How does a small helical protein grip a surface where oily side chains and tyrosine rings are mixed with small polar groups? It has to cover the nonpolar parts closely, while leaving each polar group either a partner or access to water. That is the problem posed by a thioredoxin domain-containing protein from Elysia, approached here with a 69-residue minibinder. All structures and binding outcomes below are computed predictions, with no affinity measurements behind them.

The target, which may be one domain of the full protein: MPGYVLAALAPWLKSLAALSTATLHRGWGENIEWHSFNDAMKKAASENKHIMVIIHVMTCPACISNKYWFSRSKAIAELSQHFVMVNAQPSEIPRVIKELAPDGHYVPRILFMTPNGRVLRGVGTGHPEYNYVYMDEHQLVRNMKNLATRGAR

The starting binder: SEDEILKRAHRIFFKYMNRPAEEAGRLVEKKLRRMLEEVKDDRRLYELVAEYMRASKEYFREREEEERQ

The two are predicted to dock like this:
């Protein structure tokens, strides 16, 4: 919208801007370009990039804890340029996509997908019950580096 | 340290994740209250555990409602 229209509609437009900001980054990092799940699928295909999908619930304390170190990591922010980045609540992802819950429906889950939408089940932490929960940035950064250097197929 | 406290809270939270939400919520809260007592003399750590506990209670409350539907 033009700047002068923004001034005239300030109250509701400020609400839209706040909602848009909260919807996009949701505390996962303001310096990262975030996409909705559906937009990410299209963008990843057209640009031949891997997708990182963070499945979370806003009230989940483990998700809040992950936001703390995730959003503060310069390495993650820099590496994010090689991916199409998504943070989504379960209701924002088609429930029929069982591949996004390979070992259960717990949150948070951080999964990686190929540009054509295939979930890379082997990219995780190695935990026997919660393979897609990260405790800190170190293993996540390692996995991002490995995928960024392999290129997308 | 904050990192160590968060990792402990994380382990507690996930230990009971596969239980019914009502039971999981009670058990997680009980364990987090013990952590609160352990860190009561460190304002930053206390606030961190308290915030984690508050969020955990809300999360399990929401999950309870979903499980009843």
């Amino acid at each position: 919208m033009p700047g002068y229209v923004l001034a005239a509609l300030a109250p509701w437009l400020k609400s839209l801007a706040a909602l848009s900001t909260a919807t996009l980054h949701r505390g996962w990092g303001e310096n990262i370009e975030w996409h909705s799940f559906n937009d990410a699928m299209k963008k990843a295909a057209s640009e031949n990039k891997h997708i990182m999908v963070i499945i979370h619930v806003m009230t989940c304390p483990a998700c809040i804890s992950n936001k703390y170190w995730f959003s503060r990591s310069k390495a993650i922010a820099e590496l994010s340029q090689h991916f199409v980045m998504v943070n989504a609540q379960p209701s924002e992802i088609p429930r029929v996509i069982k591949e996004l819950a390979p070992d259960g429906h717990y949150v948070p889950r951080i999964l990686f997908m190929t540009p054509n939408g295939r979930v890379l089940r082997g990219v995780g932490t190695g935990h026997p019950e919660y393979n897609y929960v990260y405790m800190d940035e170190h293993q996540l950064v390692r996995n991002m580096k490995n995928l960024a250097t392999r290129g997308a197929r | 340290s904050e990192d160590e406290i968060l990792k402990r809270a994380h382990r507690i939270f996930f230990k009971y994740m596969n239980r019914p939400a009502e039971e999981a919520g009670r058990l997680v809260e009980k364990k987090l209250r013990r952590m609160l007592e352990e860190v009561k003399d460190d304002r930053r750590l206390y606030e961190l555990v308290a915030e984690y506990m508050r969020a955990s209670k809300e999360y399990f409350r929401e999950r309870e409602e979903e499980e009843r539907q």

Each design edits the baseline, meaning the best binder so far, and is compared with it.

What does E62->A, in the binder's third helix, do to the starting design? Predicted binding is weaker, and the edit is dropped. Binder E62 lies against target T59 and hydrogen bonds to it, whereas the alanine design cannot be placed on the target with confidence. Alanine has neither the reach nor the carboxylate for that bond, but without a reliable structure this explanation is tentative.

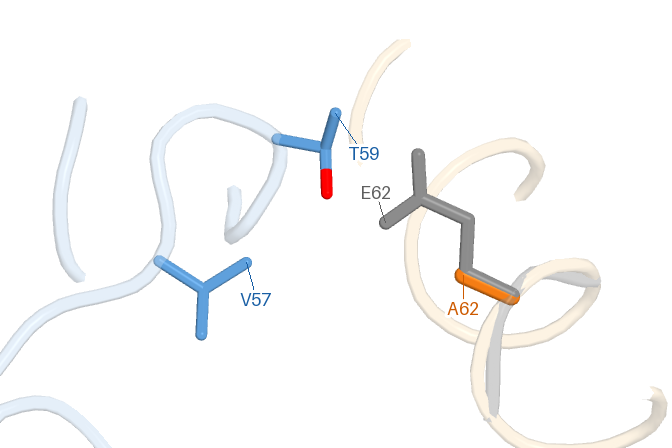
E62->A near target V57 and T59, with the variant laid onto the earlier design's pose; the old side chain is gray, the new one orange and the target's residues blue. Each close-up shows one of several predicted models, with close polar atoms joined by dashes; the description keeps to bonds found in a majority of the models.

How do H10->F and F14->M fare together in the first helix? The pair is computed to be favorable and becomes the baseline. Binder F10 keeps histidine's contacts with target A62 and M135 and adds S65 and V133, suggesting that a nonpolar ring suits this patch. Binder M14 still touches target Y130 and V133, but gives up A62, Y106 and a backbone hydrogen bond to Y130.

Elsewhere, binder L6 gains packing and a backbone hydrogen bond with target S65. Binder E62 lets go of target T59, so that contact appears dispensable here. This comparison alone cannot divide the credit between the edits.

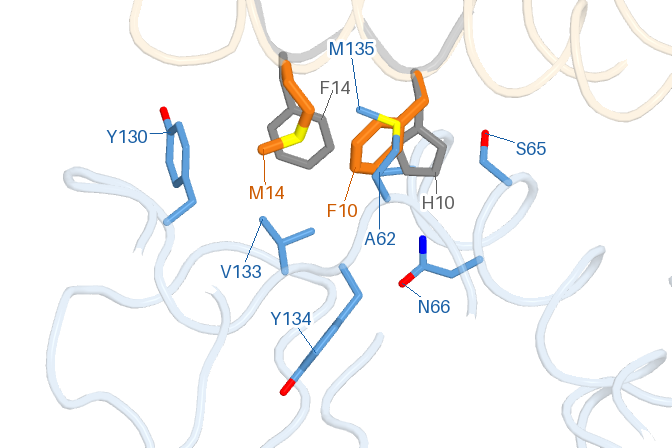
H10->F and F14->M among target A62, S65, N66, Y130, V133, Y134 and M135, with the old binder laid onto the new pose.

What follows from reversing a charge in the third helix with E47->R? The design is less likely to bind, by the model, and the baseline stands. Neither side chain holds a lasting contact with the target. Binder E58 loses its packing against target T59, but that is several turns away and does not clearly explain the result.

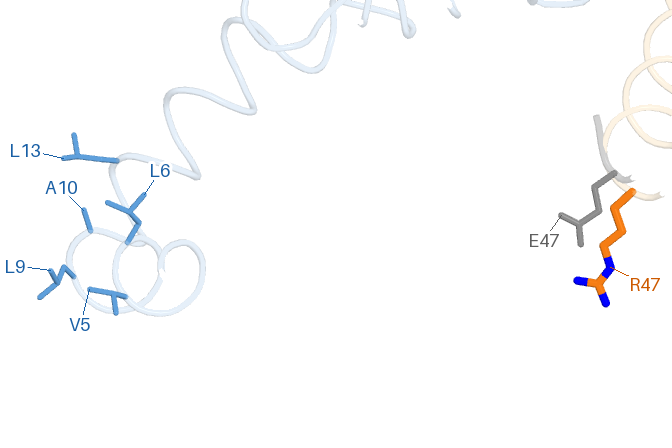
E47->R, shown with target V5, L6, L9, A10 and L13.

Does R43->H, a turn earlier in that helix, make a difference? It is predicted to be deleterious and is not kept. A long, positive side chain becomes a shorter, mostly neutral ring, but neither engages the target steadily, so the contacts offer no explanation.

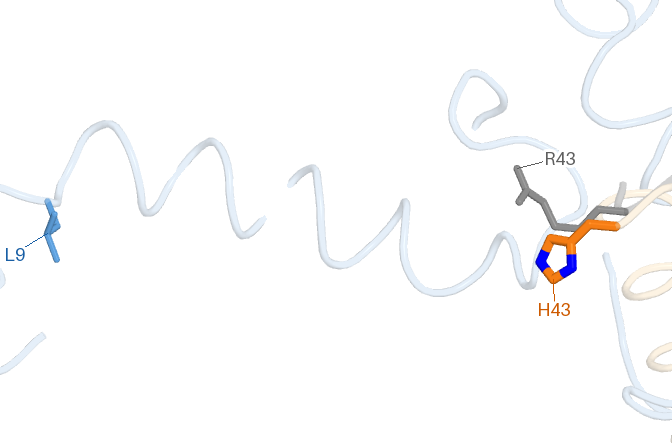
R43->H, shown with target L9.

What happens when E47->D and A55->G trim two side chains in the third helix? Predicted binding is much weaker, and both edits are discarded. Binder position 47 still has no steady partner. Binder A55 grazes target T59, P61 and I64, while glycine grazes only T59 and P61.

Contacts also shift elsewhere. Binder L6 loses its hold on target S65, and binder E2 its packing on target Y68. Binder M14 and E62 gain hydrogen bonds to target Y130 and T59, respectively, and binder M17 meets target V107. Glycine and aspartate both favor helices less than the residues they replace, so a less stable helix is plausible, though neither edit can be singled out.

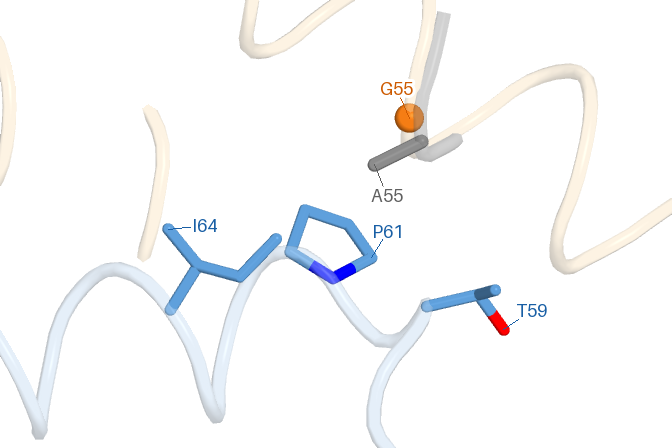
A55->G beside target T59, P61 and I64.

How does the third helix respond to R44->Y combined with Y59->L? The combination is computed to be strongly unfavorable, leaving the baseline unchanged. Beforehand, binder R44 has no lasting contact and binder Y59 rests on target P61. Afterward, the model finds no dependable arrangement of the complex. Aromatic rings often pack well against proline, so losing that pairing may matter, but the new tyrosine could also contribute.

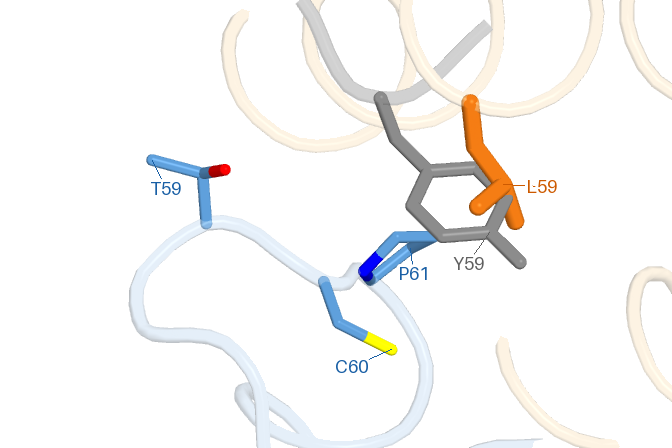
Y59->L beside target T59, C60 and P61.

What if F10->H restores the original histidine while binder M14 stays? Predicted binding is weaker, so F10 is retained. Histidine touches target A62, S65 and M135 but misses V133, and binder Y52 loses its hydrogen bond to target S65. This design isolates position 10: alongside M14, the model prefers phenylalanine, probably because its larger, nonpolar ring better covers the target's valine and methionine.

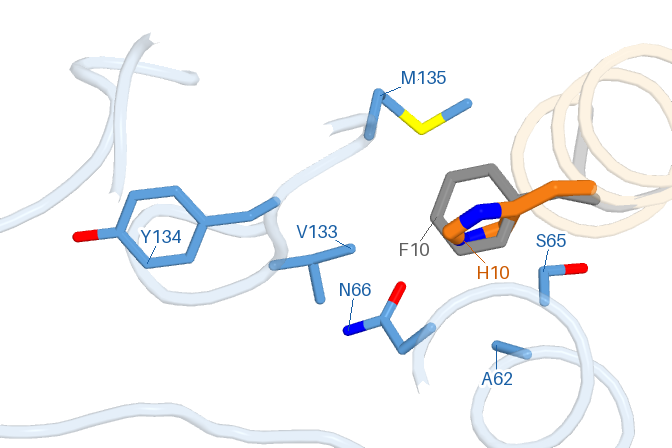
F10->H among target A62, S65, N66, V133, Y134 and M135.

What comes of E51->D, which shortens a third-helix side chain and keeps its charge? By the model, this design is less likely to bind, and it is set aside. Binder E51 just brushes target I64, and aspartate makes no steady contact at all. Reach may matter here, although so faint a contact leaves room for another cause, such as aspartate's poorer fit in a helix.

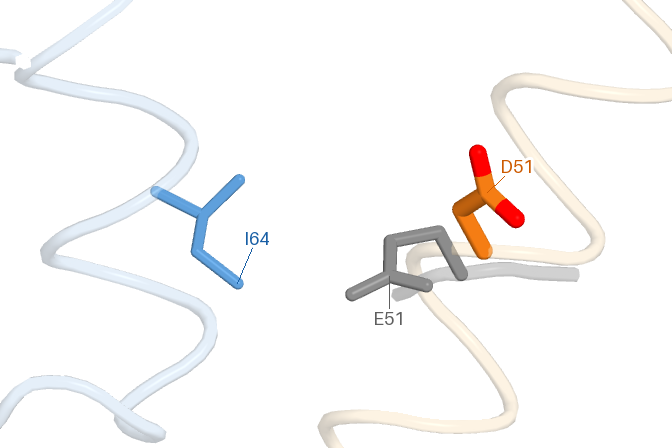
E51->D, shown with target I64.

How do E2->Q and M14->L, both in the first helix, compare with the baseline? Together they are predicted to be highly deleterious, and neither is carried forward. Binder E2 leans on target Y68 and hydrogen bonds to it, while neutral glutamine holds neither contact. Binder L14 keeps methionine's partners, target Y130 and V133, and adds a backbone hydrogen bond to Y130.

Binder Y52 also leaves target I64, although binder F10 reaches target P108 and binder E62 bonds to target T59. Losing the carboxylate's bond to tyrosine could be costly, as could leucine's branched shape, and this design cannot separate the two.

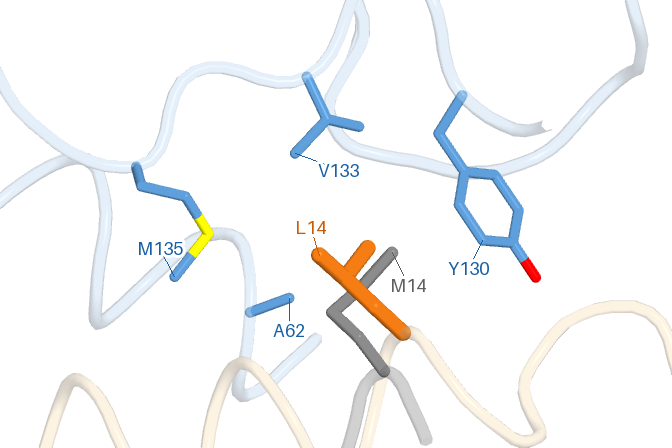
M14->L among target A62, Y130, V133 and M135.

What is the effect of exchanging nonpolar residues in the first helix with L6->M and F13->L? Predicted binding is far weaker, so the baseline holds. Binder L6 sits against target S65 and Y68, with a backbone hydrogen bond to S65, whereas methionine only skims S65. Binder E2 also stops packing against target Y68. At binder position 13, leucine keeps phenylalanine's contacts with target P61 and A62. The visible losses cluster near the start of the helix, but removing the aromatic ring may carry its own cost.

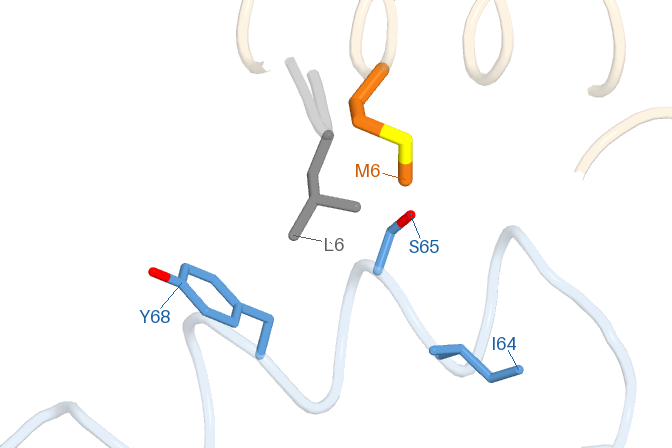
L6->M beside target I64, S65 and Y68.

Where does E47->T, placing a small neutral residue in the third helix, leave the design? The edit is computed to be unfavorable and is dropped. Neither residue has a steady target partner, though a salt bridge between binder K7 and target D136 disappears. Threonine's branching may strain the helix, but the local contacts do not settle the cause.

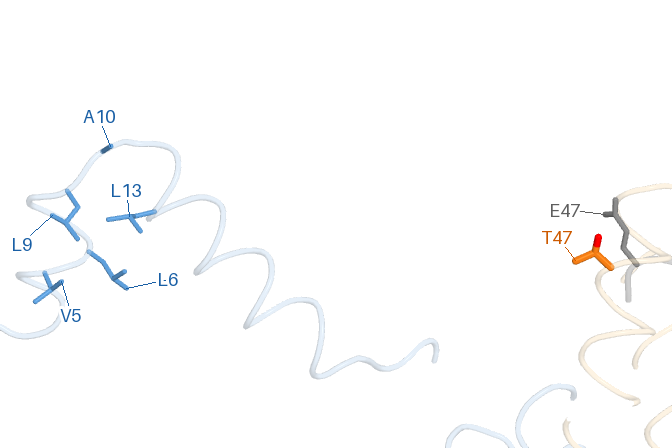
E47->T, shown with target V5, L6, L9, A10 and L13.

And E51->Y, which puts an aromatic ring one turn farther along? Predicted binding is stronger, and this design becomes the baseline. Where glutamate only brushes target I64, tyrosine packs against it, and binder Y59 gains contact with target T59. A broad ring plausibly covers isoleucine better than either glutamate or aspartate can. The salt bridge from binder K7 to target D136 is lost here too, so its loss need not make a design less favorable.

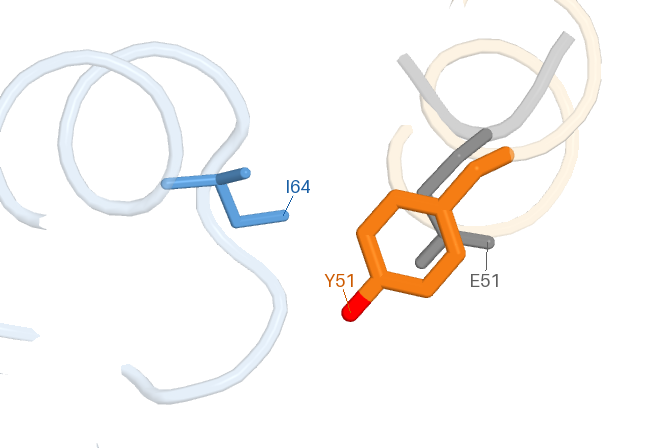
E51->Y beside target I64.

What does M17->V do at the end of the first helix? It makes the design less likely to bind, by the model, and methionine stays. Binder M17 spans target Y106 and Y130, while the shorter valine reaches only Y130. Binder L6 and Y59 lose packing on target S65 and T59, respectively, although binder M14 gains a backbone hydrogen bond to target Y130. A long, flexible side chain seems better able to bridge the two rings.

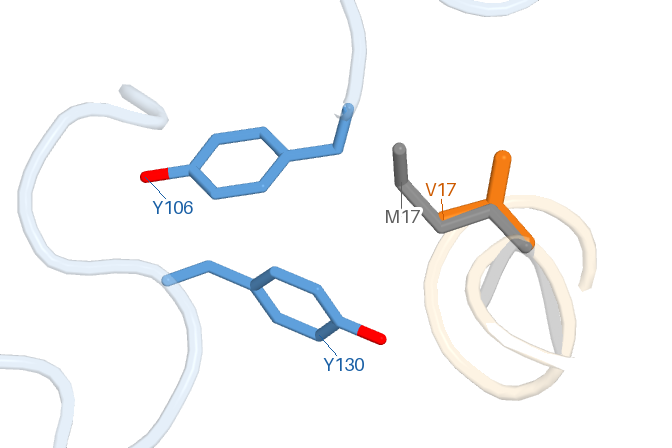
M17->V near target Y106 and Y130, with the old binder laid onto the new pose.

Does K31->E, a charge reversal in the second helix, change anything? It is predicted to be beneficial and joins the baseline. Neither lysine nor glutamate makes steady contact with the target. Yet binder R44 and L48 now settle against target L9 and L13, respectively, while binder L6 loses its packing on target S65. The new charge may alter how the binder's helices sit or its overall electrostatics, but any such effect is indirect, and the contacts do not reveal how it arises.

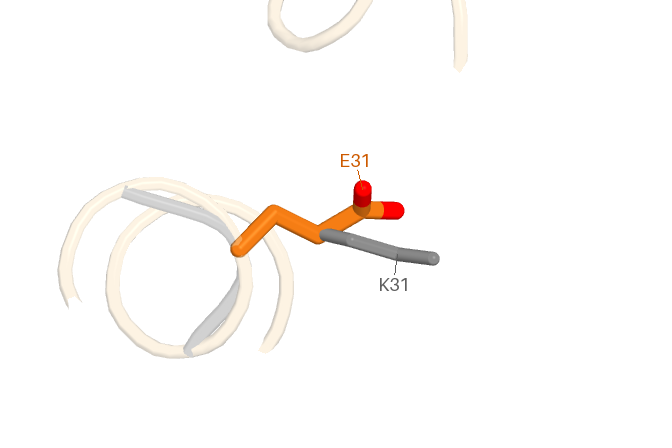
K31->E, with the old binder laid onto the new pose and no target residue close enough to be drawn.

How does E47->R fare on this baseline, with binder Y51 and E31 in place? This time it is predicted to be about neutral, and the baseline keeps glutamate. Binder E47 lightly touches target L13, whereas arginine has no steady partner, and binder Y51 loses contact with target A17. The same edit is computed to be unfavorable on an earlier baseline, so its effect appears to depend on the surrounding sequence.

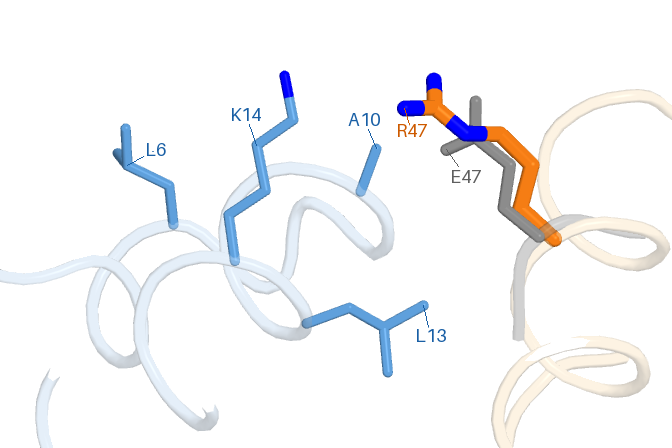
E47->R, shown with target L6, A10, L13 and K14.

What about F13->H, which trades one ring for another in the first helix? The edit is computed to be strongly unfavorable and is not kept. Binder F13 covers target C60, P61 and A62, and histidine loses C60. On the third helix, binder R44, Y51 and Y52 lose target L9, L16 and I64, respectively. New packing of binder E2 and D3 on target Y68, and of binder L6 on target S65, does not compensate. The target's cysteine and proline probably favor a large nonpolar ring, which also fits the earlier design containing F13->L.

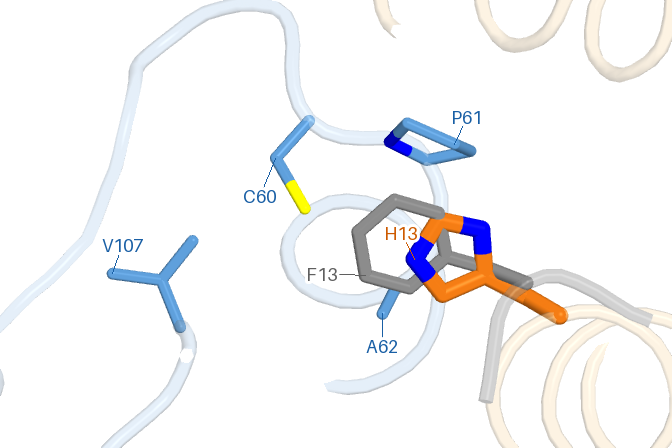
F13->H among target C60, P61, A62 and V107.

The best design overall carries H10->F, F14->M, K31->E and E51->Y. Its predicted binding is much stronger than that of the starting binder, and its interface is modelled with confidence.

Its sequence: SEDEILKRAFRIFMKYMNRPAEEAGRLVEKELRRMLEEVKDDRRLYELVAYYMRASKEYFREREEEERQ

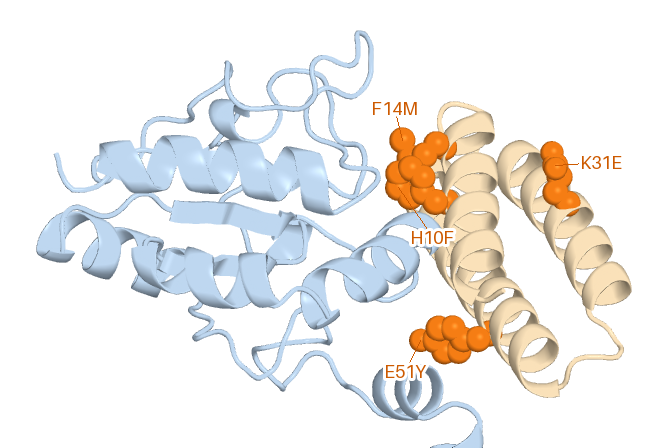
The whole final complex, with the target pale blue, the binder pale orange and the side chains that differ from the start as orange spheres.

What, then, does this target want from a binder? The predictions favor broad nonpolar coverage from two helices. On the first, they favor phenylalanine at position 10 against target A62, V133 and M135, phenylalanine at 13 over target C60 and P61, and a long methionine at 17 across target Y106 and Y130. Binder L6 and M14 extend this face, though neither is tested alone. On the third helix, they favor tyrosine at 51, which in the best design meets target L13, L16, A17 and I64. Binder R44 and L48 cover target L9 and L13, while binder Y52 lies on target P61 and I64, and binder Y59 on target V57, T59, C60 and V107. Hydrogen bonds link binder L6 and Y52 to target S65, and binder N18 to target Y130.

The predictions disfavor histidine at binder positions 10 and 13, short side chains at 17 and 51, and alanine at 62 in the starting design. Paired edits also suggest caution about putting glycine into the third helix or replacing binder E2, L6 or Y59. Away from the main contacts, the model prefers glutamate to lysine at binder position 31 and arginine to histidine at 43, and finds no gain from the replacements for E47, for reasons the contacts leave open.